A helical protein surface presents an antibody with two chemical demands at once. Its leucines, valines and phenylalanines are easiest to bury under nonpolar side chains, while the asparagines, glutamines and charged residues between them need polar partners to replace the water they lose. The site here, on a spore coat protein from Bacillota, has just this mixture, and the binder is an antibody Fv. Every structure and binding effect described below is computed, not measured.

The target sequence: MNNQGLAIHEKAELHEMLVFKTNCLNKSQVAQNMVQDTQLKSLLQQDVQASKQSITTLQGLLNQ

The starting design: VH: QVQLVQSGAEVKKPGASVKVSCKVSGYTVGNLYTHWVRQAPGKGLEWMGGFYSDVNVKIYAQKFQGRVTMTEDTSTDTAYMELSSLRSEDTAVYYCATPDPESGSIFVMDPWGRGTLVTVSS VL: QSALTQPPSASGSPGQSVTISCTGTSSDVGGYSYVSWYQQHPGKAPKLMIYEDSKRPSGVPDRFSGSKSGNTASLTVSGLQAEDEADYYCSSYDPHVPELVFGTGTKVTVL

Modelled complex:
């Protein structure tokens, strides 16, 4: 990976991953609202928070 | 039940900008992804892009890159689409839509707003 | 933005079936992405009829069915009724662009 920025094909691959993760985030948030078991709901909340952090990191990389 | 209420019809001159609003009610978790789709008179549906406000993710169709801005005011649950440098070919009905809750996929649109007619007259 | 190819029109008599094709590429319809179908009556917003290739949302009658094979998806409307007269659009996501793509649309006429 180039230290002075991402190559064009690397930016395209990260952009694909960003959209994929955003879709996964939406699915997790919908599932979280439907689940009644409190332990499963808590586990989904942890997954949602980790996904948001991953998305933020990807966006940061794309802006370099 | 999710309801989408769009702003009223607009008439614009070439070179101007338009900002269409879409108020979302009945779906209040701060994870709303809003699509914008347009339809020129007598033509088919054209996806313009979408915005996931919770994480500030913007996905714009390449055709509209540089002319479109999609935002949301979370205090009013209102999504906005702004299209600049308008041309007569931008005359269309502009729809907002949200992801279908049954699928959970951001790529499946249900429900849709009623549409906002934007007329660009030279 | 490339559109998915649909026939411009299809027709049938009440009680008959019509099938609408939606042809894309290995990047969208033929890839890992699902196909959705939308119905649009004149002057109205589109309404979701099929998602995930073949699933019906709540409230959509079972006479609407979807399938997919290779790069082509199909919507079948059986037991045609007058209210089925509308425009129909398929959609699929192309992850490599990335863009959501609609079909060219099919006008269904009930004779």
């Amino acid at each position: 990976m180039n230290n002075q920025g991402l190559a064009i094909h690397e930016k395209a691959e990260l952009h694909e991953m960003l959209v994929f993760k955003t879709n996964c985030l939406n699915k997790s948030q919908v599932a979280q609202n439907m689940v009644q078991d409190t332990q499963l709901k808590s586990l989904l909340q942890q997954d949602v928070q980790a996904s948001k952090q991953s998305i933020t990191t990807l966006q940061g990389l794309l802006n370099q | 039940q999710v309801q989408l209420v769009q702003s009223g019809a607009e008439v614009k001159k070439p070179g101007a900008s338009v900002k269409v609003s879409c108020k979302v009610s009945g779906y209040t978790v701060g994870n709303l992804y809003t699509h914008w789709v347009r339809q020129a008179p007598g033509k088919g549906l054209e996806w313009m892009g979408g915005f996931y406000s919770d994480v500030n993710v913007k996905i714009y169709a390449q055709k509209f890159q540089g002319r479109v801005t999609m935002t949301e005011d979370t205090s009013t649950d209102t999504a906005y689409m702004e299209l600049s440098s308008l041309r007569s070919e931008d005359t269309a009905v502009y729809y907002c839509a949200t992801p279908d809750p049954e699928s959970g996929s951001i790529f499946v649109m249900d429900p849709w707003g009623r549409g906002t007619l934007v007329t660009v007259s030279s | 933005q490339s559109a998915l190819t649909q026939p411009p029109s299809a027709s049938g008599s009440p009680g008959q079936s019509v099938t609408i094709s939606c042809t894309g590429t290995s990047s969208d319809v033929g890839g890992y992405s699902y196909v959705s179908w939308y119905q649009q009556h004149p002057g109205k917003a589109p309404k979701l009829m099929i998602y995930e290739d073949s699933k019906r949302p709540s409230g959509v009658p079972d006479r609407f069915s979807g399938s997919k094979s290779g790069n082509t998806a199909s919507l079948t409307v059986s037991g045609l009724q007058a209210e089925d007269e509308a425009d129909y659009y398929c959609s699929s996501y192309d992850p490599h662009v990335p863009e959501l793509v609609f079909g060219t649309g099919t006008k269904v006429t009930v004779l």

Heavy-chain residues carry the prefix H:, light-chain residues carry L:, and target residues have none. Numbering runs sequentially along each chain. Each variant is made from, and compared with, the parent sequence, meaning the best design so far.

H:N31S/H:V55G/H:G104L/H:S105V is predicted to make the binder far less potent than the parent sequence. The variant has no reliable bound structure. In the parent, H:Val55 nestles against Leu25, Lys52 and Ile55, and H:Gly104 makes a backbone hydrogen bond to Asn26, while the other two positions only graze the target. Glycine would give up the valine's packing, but no single mutation can be blamed.

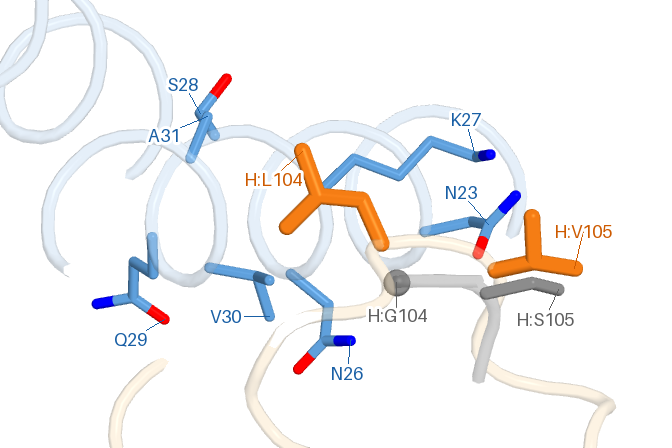
H:G104L and H:S105V near Asn23, Asn26, Lys27 and Val30, laid onto the parent's pose, with old side chains gray, new ones orange and target residues blue. The close-ups each come from a single predicted structure, whose polar contacts are dashed; the text counts only contacts that most of the models share.

With H:N31Q/H:P101F/L:P95F/L:P98K, the result is a tighter predicted binder. The longer H:Gln31 lies against Gln29 and hydrogen-bonds to Asn33, as H:Tyr27 now does too. Phenylalanines replace prolines that hardly reached the target, with H:Phe101 covering Val30 and L:Phe95 meeting Phe20. L:Lys98 keeps the contact with His15 and adds Ala12. Some packing on Leu18 and Val19 is lost, but better reach plausibly outweighs it. All four mutations carry forward.

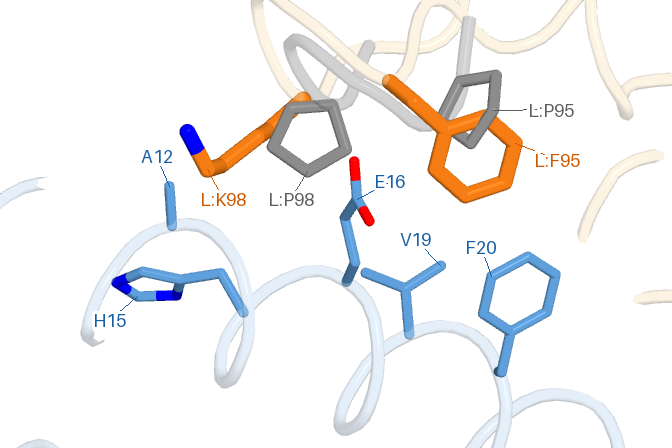
L:P98K and L:P95F beside Ala12, His15, Glu16, Val19 and Phe20.

With H:Y52M/H:D54T/H:V57S/L:K98H, the modelled grip is about the same. H:Met52 keeps the tyrosine's packing on Leu25 and Asn26 but loses Thr22 and the hydrogen bond to Gln29. H:Thr54 gives up the aspartate's bond to Gln29 and salt bridge to Lys52. In exchange, H:Ser57 hydrogen-bonds to Thr22, and L:His98 to Glu16 and the Ala12 backbone. Gains and losses may cancel, and the parent stays.

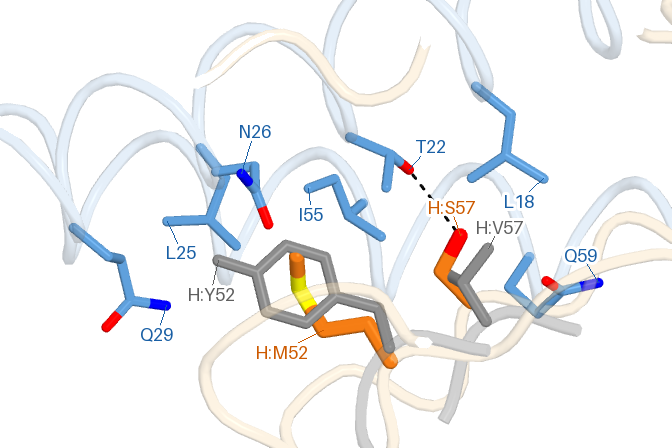
H:Y52M and H:V57S with Leu18, Thr22, Leu25, Asn26 and Gln29.

H:Y52D/H:D54N/H:F101S/L:E52Y leaves the binder far less potent in the prediction, with no dependable pose. Small polar groups replace the rings that covered Leu25 and Val30, and H:Asn54 lacks the charge to pair with Lys52. L:Glu52 had only brushed Lys27. Losing so much nonpolar surface is a likely cause.

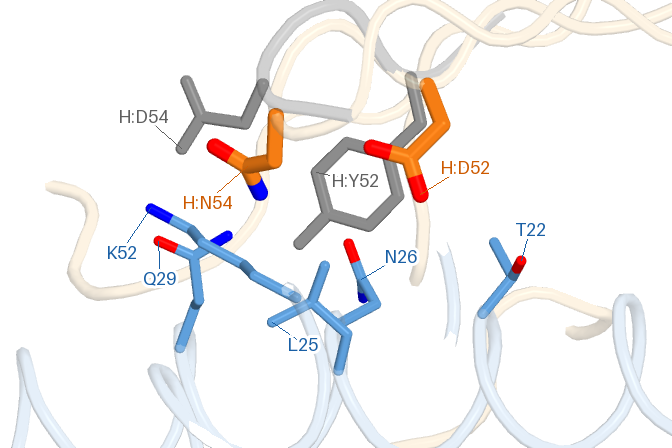
H:Y52D and H:D54N near Thr22, Leu25, Asn26, Gln29 and Lys52, laid onto the parent's pose.

L:V97L yields a binder that is expected to be tighter. Neither valine nor leucine makes steady contact with the target, so the effect seems indirect, perhaps a resettling of CDR-L3. Nearby, L:Tyr93 gains a hydrogen bond to His15 and L:Phe95 now packs against Val19, while L:Lys98 leaves Ala12. The leucine is kept.

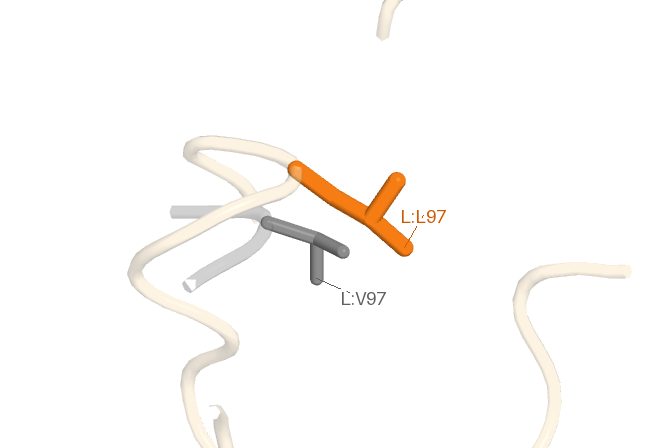
L:V97L, with no target residue close enough to draw.

With H:N56D/H:P99I/H:S105A/L:Y93K, the predicted grip is far worse, and no convincing complex emerges. H:Asn56 and H:Ser105 were marginal contacts, but H:Pro99 rested on Asn26, and L:Tyr93 both covered Val19 and bonded to His15. A flexible, charged lysine is a poor substitute for that ring, though the proline's loss could also reshape CDR-H3.

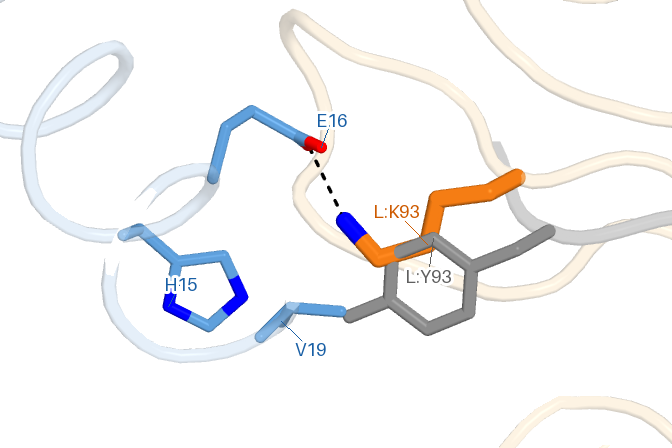
L:Y93K with His15, Glu16 and Val19.

H:Y52L/H:F107L makes for a far less potent binder in the model. The tyrosine lay across Thr22, Leu25 and Asn26 and bonded to Gln29, whereas H:Leu52 scarcely reaches the helix. H:Leu107 holds on to Val19 but loses Asn23. Contacts from H:Tyr33 to Asn26 and from L:Phe95 to Phe20 also vanish. Being nonpolar is apparently not enough, and reach and shape seem to matter too.

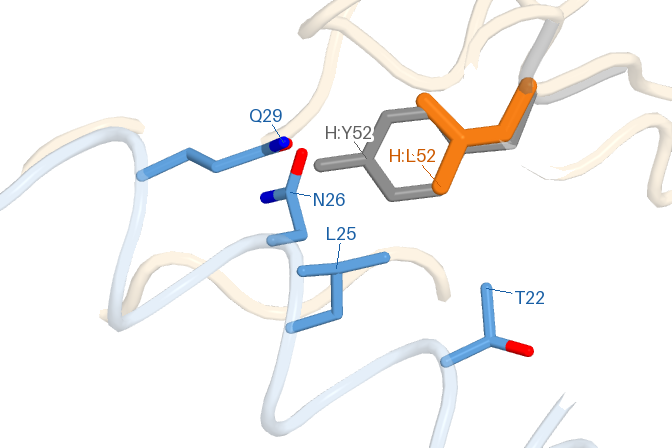
H:Y52L with Thr22, Leu25, Asn26 and Gln29.

H:N56R/H:G104L produces a looser predicted binder. H:Arg56 merely skims Gln59, as asparagine did. H:Leu104 keeps the backbone bond to Asn26 and adds packing on Lys27 and Val30, while H:Tyr27 shifts its packing from Asn33 to Val30. These contacts do not explain the decline, though replacing a loop glycine can strain the backbone.

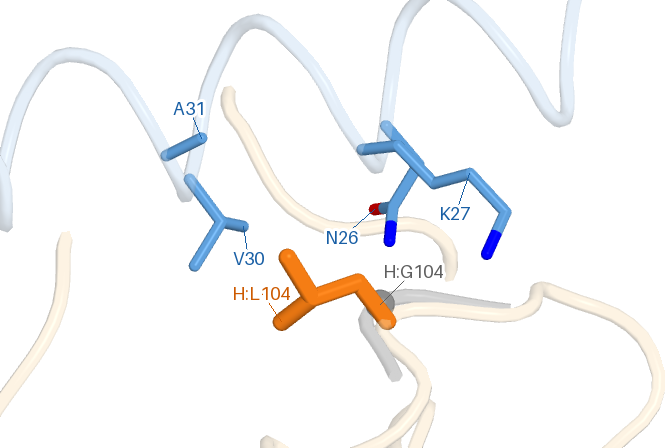
H:G104L with Asn26, Lys27, Val30 and Ala31.

With H:Y33F/H:V108T, the computed grip improves. H:Phe33 preserves the packing on Thr22 and the backbone bond to Asn26, so the tyrosine's hydroxyl looks dispensable. H:Thr108, like valine, has no steady contact. H:Tyr52 gains a hydrogen bond to the Asn26 backbone, which may reflect a better fit, although neither mutation can be credited alone. Both join the parent sequence.

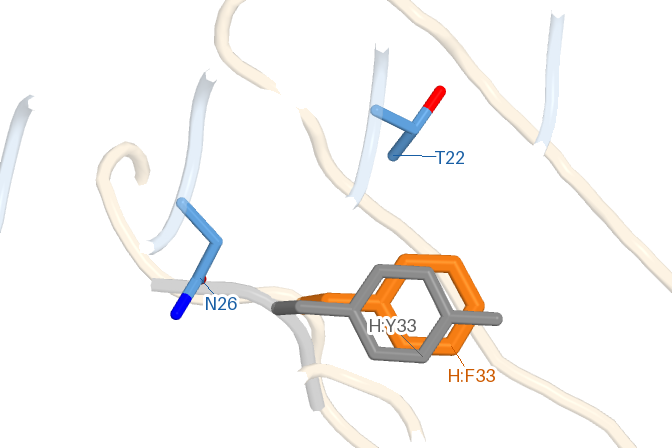
H:Y33F with Thr22 and Asn26.

H:D54S/H:N56Y/H:V57A/L:Y32D is expected to lower the binder's potency. H:Ser54 loses the Gln29 hydrogen bond and Lys52 salt bridge, and H:Tyr56 and H:Ala57 only graze Gln59. L:Asp32 still touches Phe20, as tyrosine did, but puts a negative charge near Glu16. Trading an attraction for a repulsion could account for the drop.

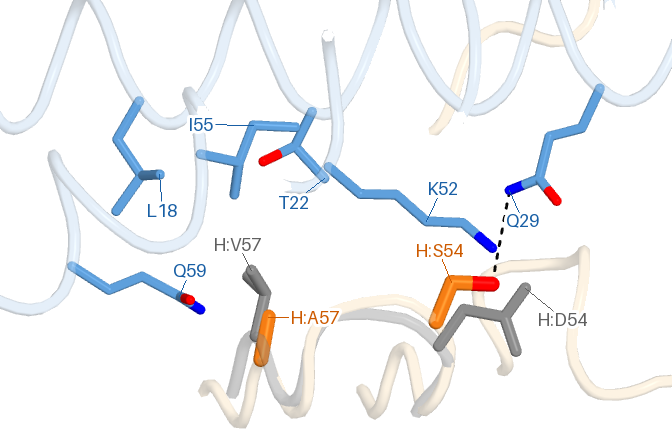
H:D54S and H:V57A with Thr22, Gln29, Lys52, Ile55 and Gln59.

H:N56D, now on its own, gives a binder about as tight as the parent in the prediction. Both side chains make only glancing contact with Gln59. This suggests that the earlier collapse involving H:N56D owed more to the accompanying mutations. It is not adopted.

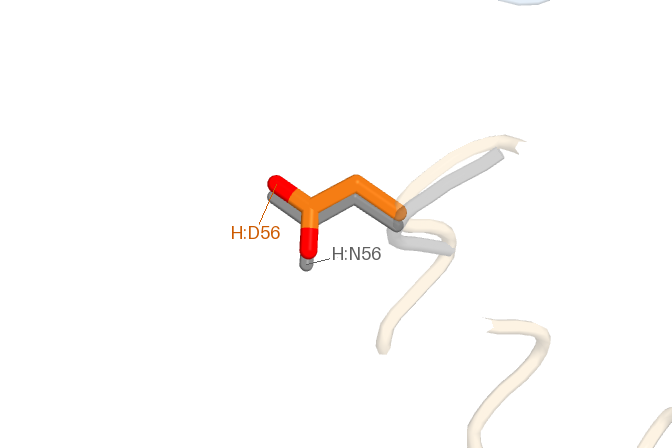
H:N56D, with no target residue near enough to show.

With H:T28S, the modelled grip is essentially unchanged. Neither residue engages the target steadily, so removing a methyl group presumably matters little. Threonine stays.

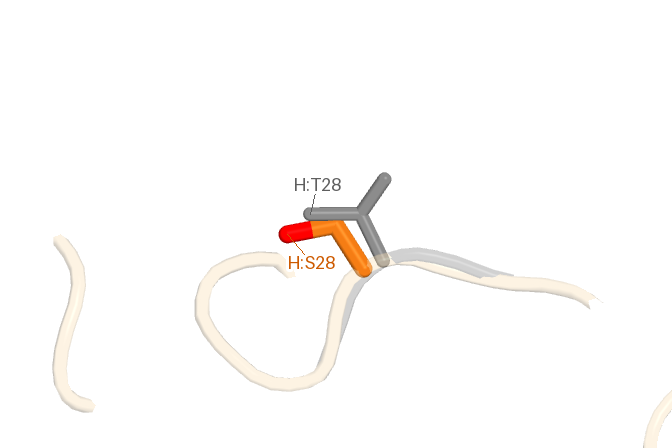
H:T28S, shown without target residues because none is nearby.

L:G31R/L:E99Q leaves the binder about equally potent by prediction. Neither position had a steady contact, and L:Gln99 still has none, but L:Arg31 forms a salt bridge to Glu16. The cost of desolvating the charges and ordering a long side chain may offset that attraction. The parent is retained.

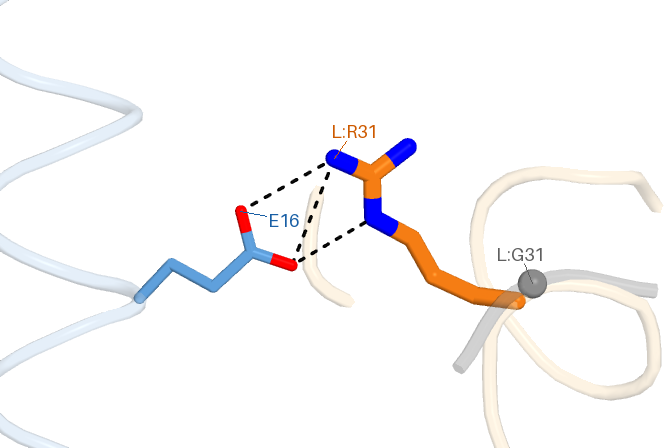
L:G31R with Glu16.

H:P99F/H:F101Y gives a far looser predicted binder. H:Phe99 keeps the proline's contact with Asn26 and extends to Val30, while H:Tyr101 now hardly touches that valine. H:Ser105 gains a hydrogen bond to Asn23, but the bonds from H:Gln31 to Asn33 and from H:Phe33 and H:Tyr52 to Asn26 break. The added bulk may be pushing neighboring loops out of position.

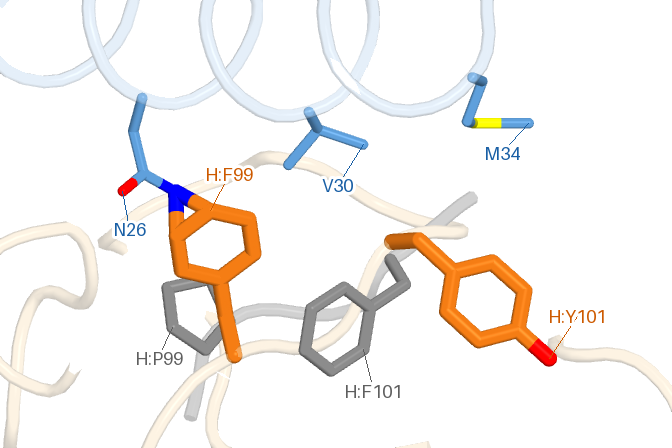
H:P99F and H:F101Y with Asn26, Val30 and Met34.

With H:F101L, the computed grip is much the same. Leucine covers Val30 as phenylalanine did, although H:Pro99 slips off Asn26. A nonpolar side chain appears sufficient here, even without a ring. The parent keeps its phenylalanine.

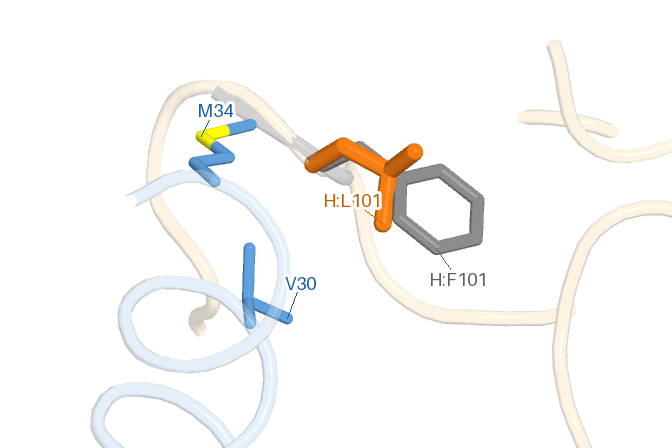
H:F101L with Val30 and Met34.

H:F33Q is predicted to render the binder far less potent, and no trustworthy bound structure remains. Glutamine could in principle make the same backbone bond to Asn26, so the missing ring is the likelier problem. Tyrosine and phenylalanine both sit against Thr22 and may also brace the surrounding loops.

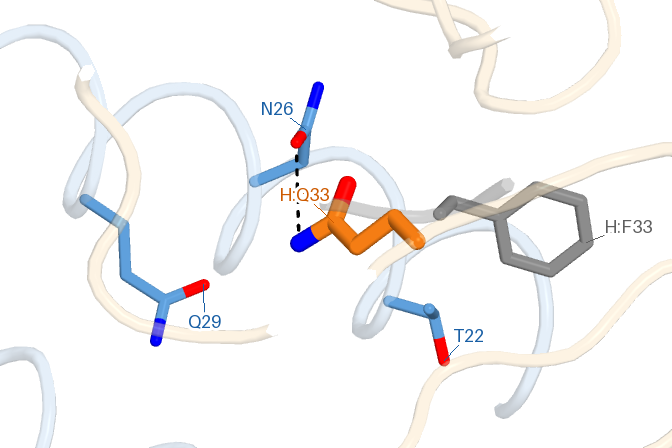
H:F33Q with Thr22, Asn26 and Gln29.

H:Y27S/H:D54H results in a far looser binder in the model. The short H:Ser27 loses the tyrosine's packing and hydrogen bond with Asn33, and H:His54 only brushes the aspartate's partners, Gln29 and Lys52. H:Gln31 loses its hold on Gln29 and Asn33, and H:Phe33 its bond to Asn26. New packing between H:Phe101 and Met34 seems unable to make up for this unraveled polar network.

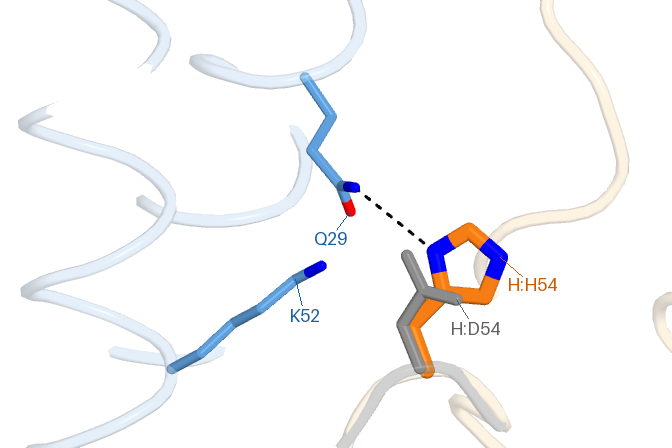
H:D54H with Gln29 and Lys52.

With H:Y27H/H:Q31H/L:F95V/L:K98N, the predicted grip is worse. H:His27 reproduces the tyrosine's contacts with Asn33, but H:His31 loses the glutamine's hydrogen bond to it. The smaller L:Val95 keeps Glu16 while uncovering Val19 and Phe20. L:Asn98 barely reaches His15, and L:Tyr93 loses its bond there. Shorter side chains plausibly thin out the light chain's hold, and the parent stands.

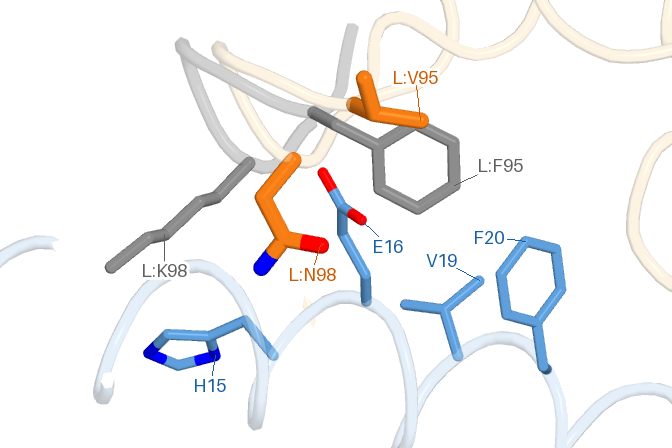
L:F95V and L:K98N with His15, Glu16, Val19 and Phe20.

The best design overall therefore carries H:N31Q/H:Y33F/H:P101F/H:V108T/L:P95F/L:V97L/L:P98K. It has a confidently modelled interface and is predicted to bind far better than the starting design.

Its sequence: VH: QVQLVQSGAEVKKPGASVKVSCKVSGYTVGQLFTHWVRQAPGKGLEWMGGFYSDVNVKIYAQKFQGRVTMTEDTSTDTAYMELSSLRSEDTAVYYCATPDFESGSIFTMDPWGRGTLVTVSS VL: QSALTQPPSASGSPGQSVTISCTGTSSDVGGYSYVSWYQQHPGKAPKLMIYEDSKRPSGVPDRFSGSKSGNTASLTVSGLQAEDEADYYCSSYDFHLKELVFGTGTKVTVL

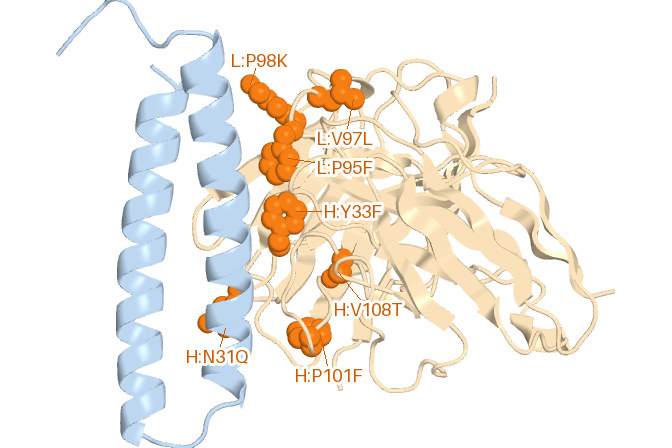
The final complex, with the target pale blue, the binder pale orange and side chains that differ from the start as orange spheres.

For this target, the predictions favor broad nonpolar coverage interleaved with well-placed hydrogen bonds. The clearest requirement is at H:33, where an aromatic ring against Thr22 is preferred to glutamine. H:Tyr52 spans Thr22 to Gln29, H:Val55 meets Leu25 and Ile55, and either phenylalanine or leucine at H:101 covers Val30. The Val19 and Phe20 patch suits the rings of H:Phe107, L:Tyr32, L:Tyr93 and L:Phe95, with H:Ile106 alongside at Thr22 and Asn23. Leucine is favored over valine at L:97, despite making no steady contact.

On the polar side, the favored design offers backbone hydrogen bonds to Asn23 and Asn26, and reaches Asn33 with H:Tyr27 and H:Gln31. It pairs H:Asp54 with Gln29 and Lys52, and L:Glu52 with Lys27. Methionine at H:52 and threonine at H:54 are tolerated in a variant that adds contacts elsewhere.

The predictions argue against swapping the central rings for small or polar residues. With less certainty, since these mutations come in groups, they also discourage bulk at H:Pro99 or H:Gly104 and negative charge beside Glu16. An extra contact is no guarantee of tighter predicted binding.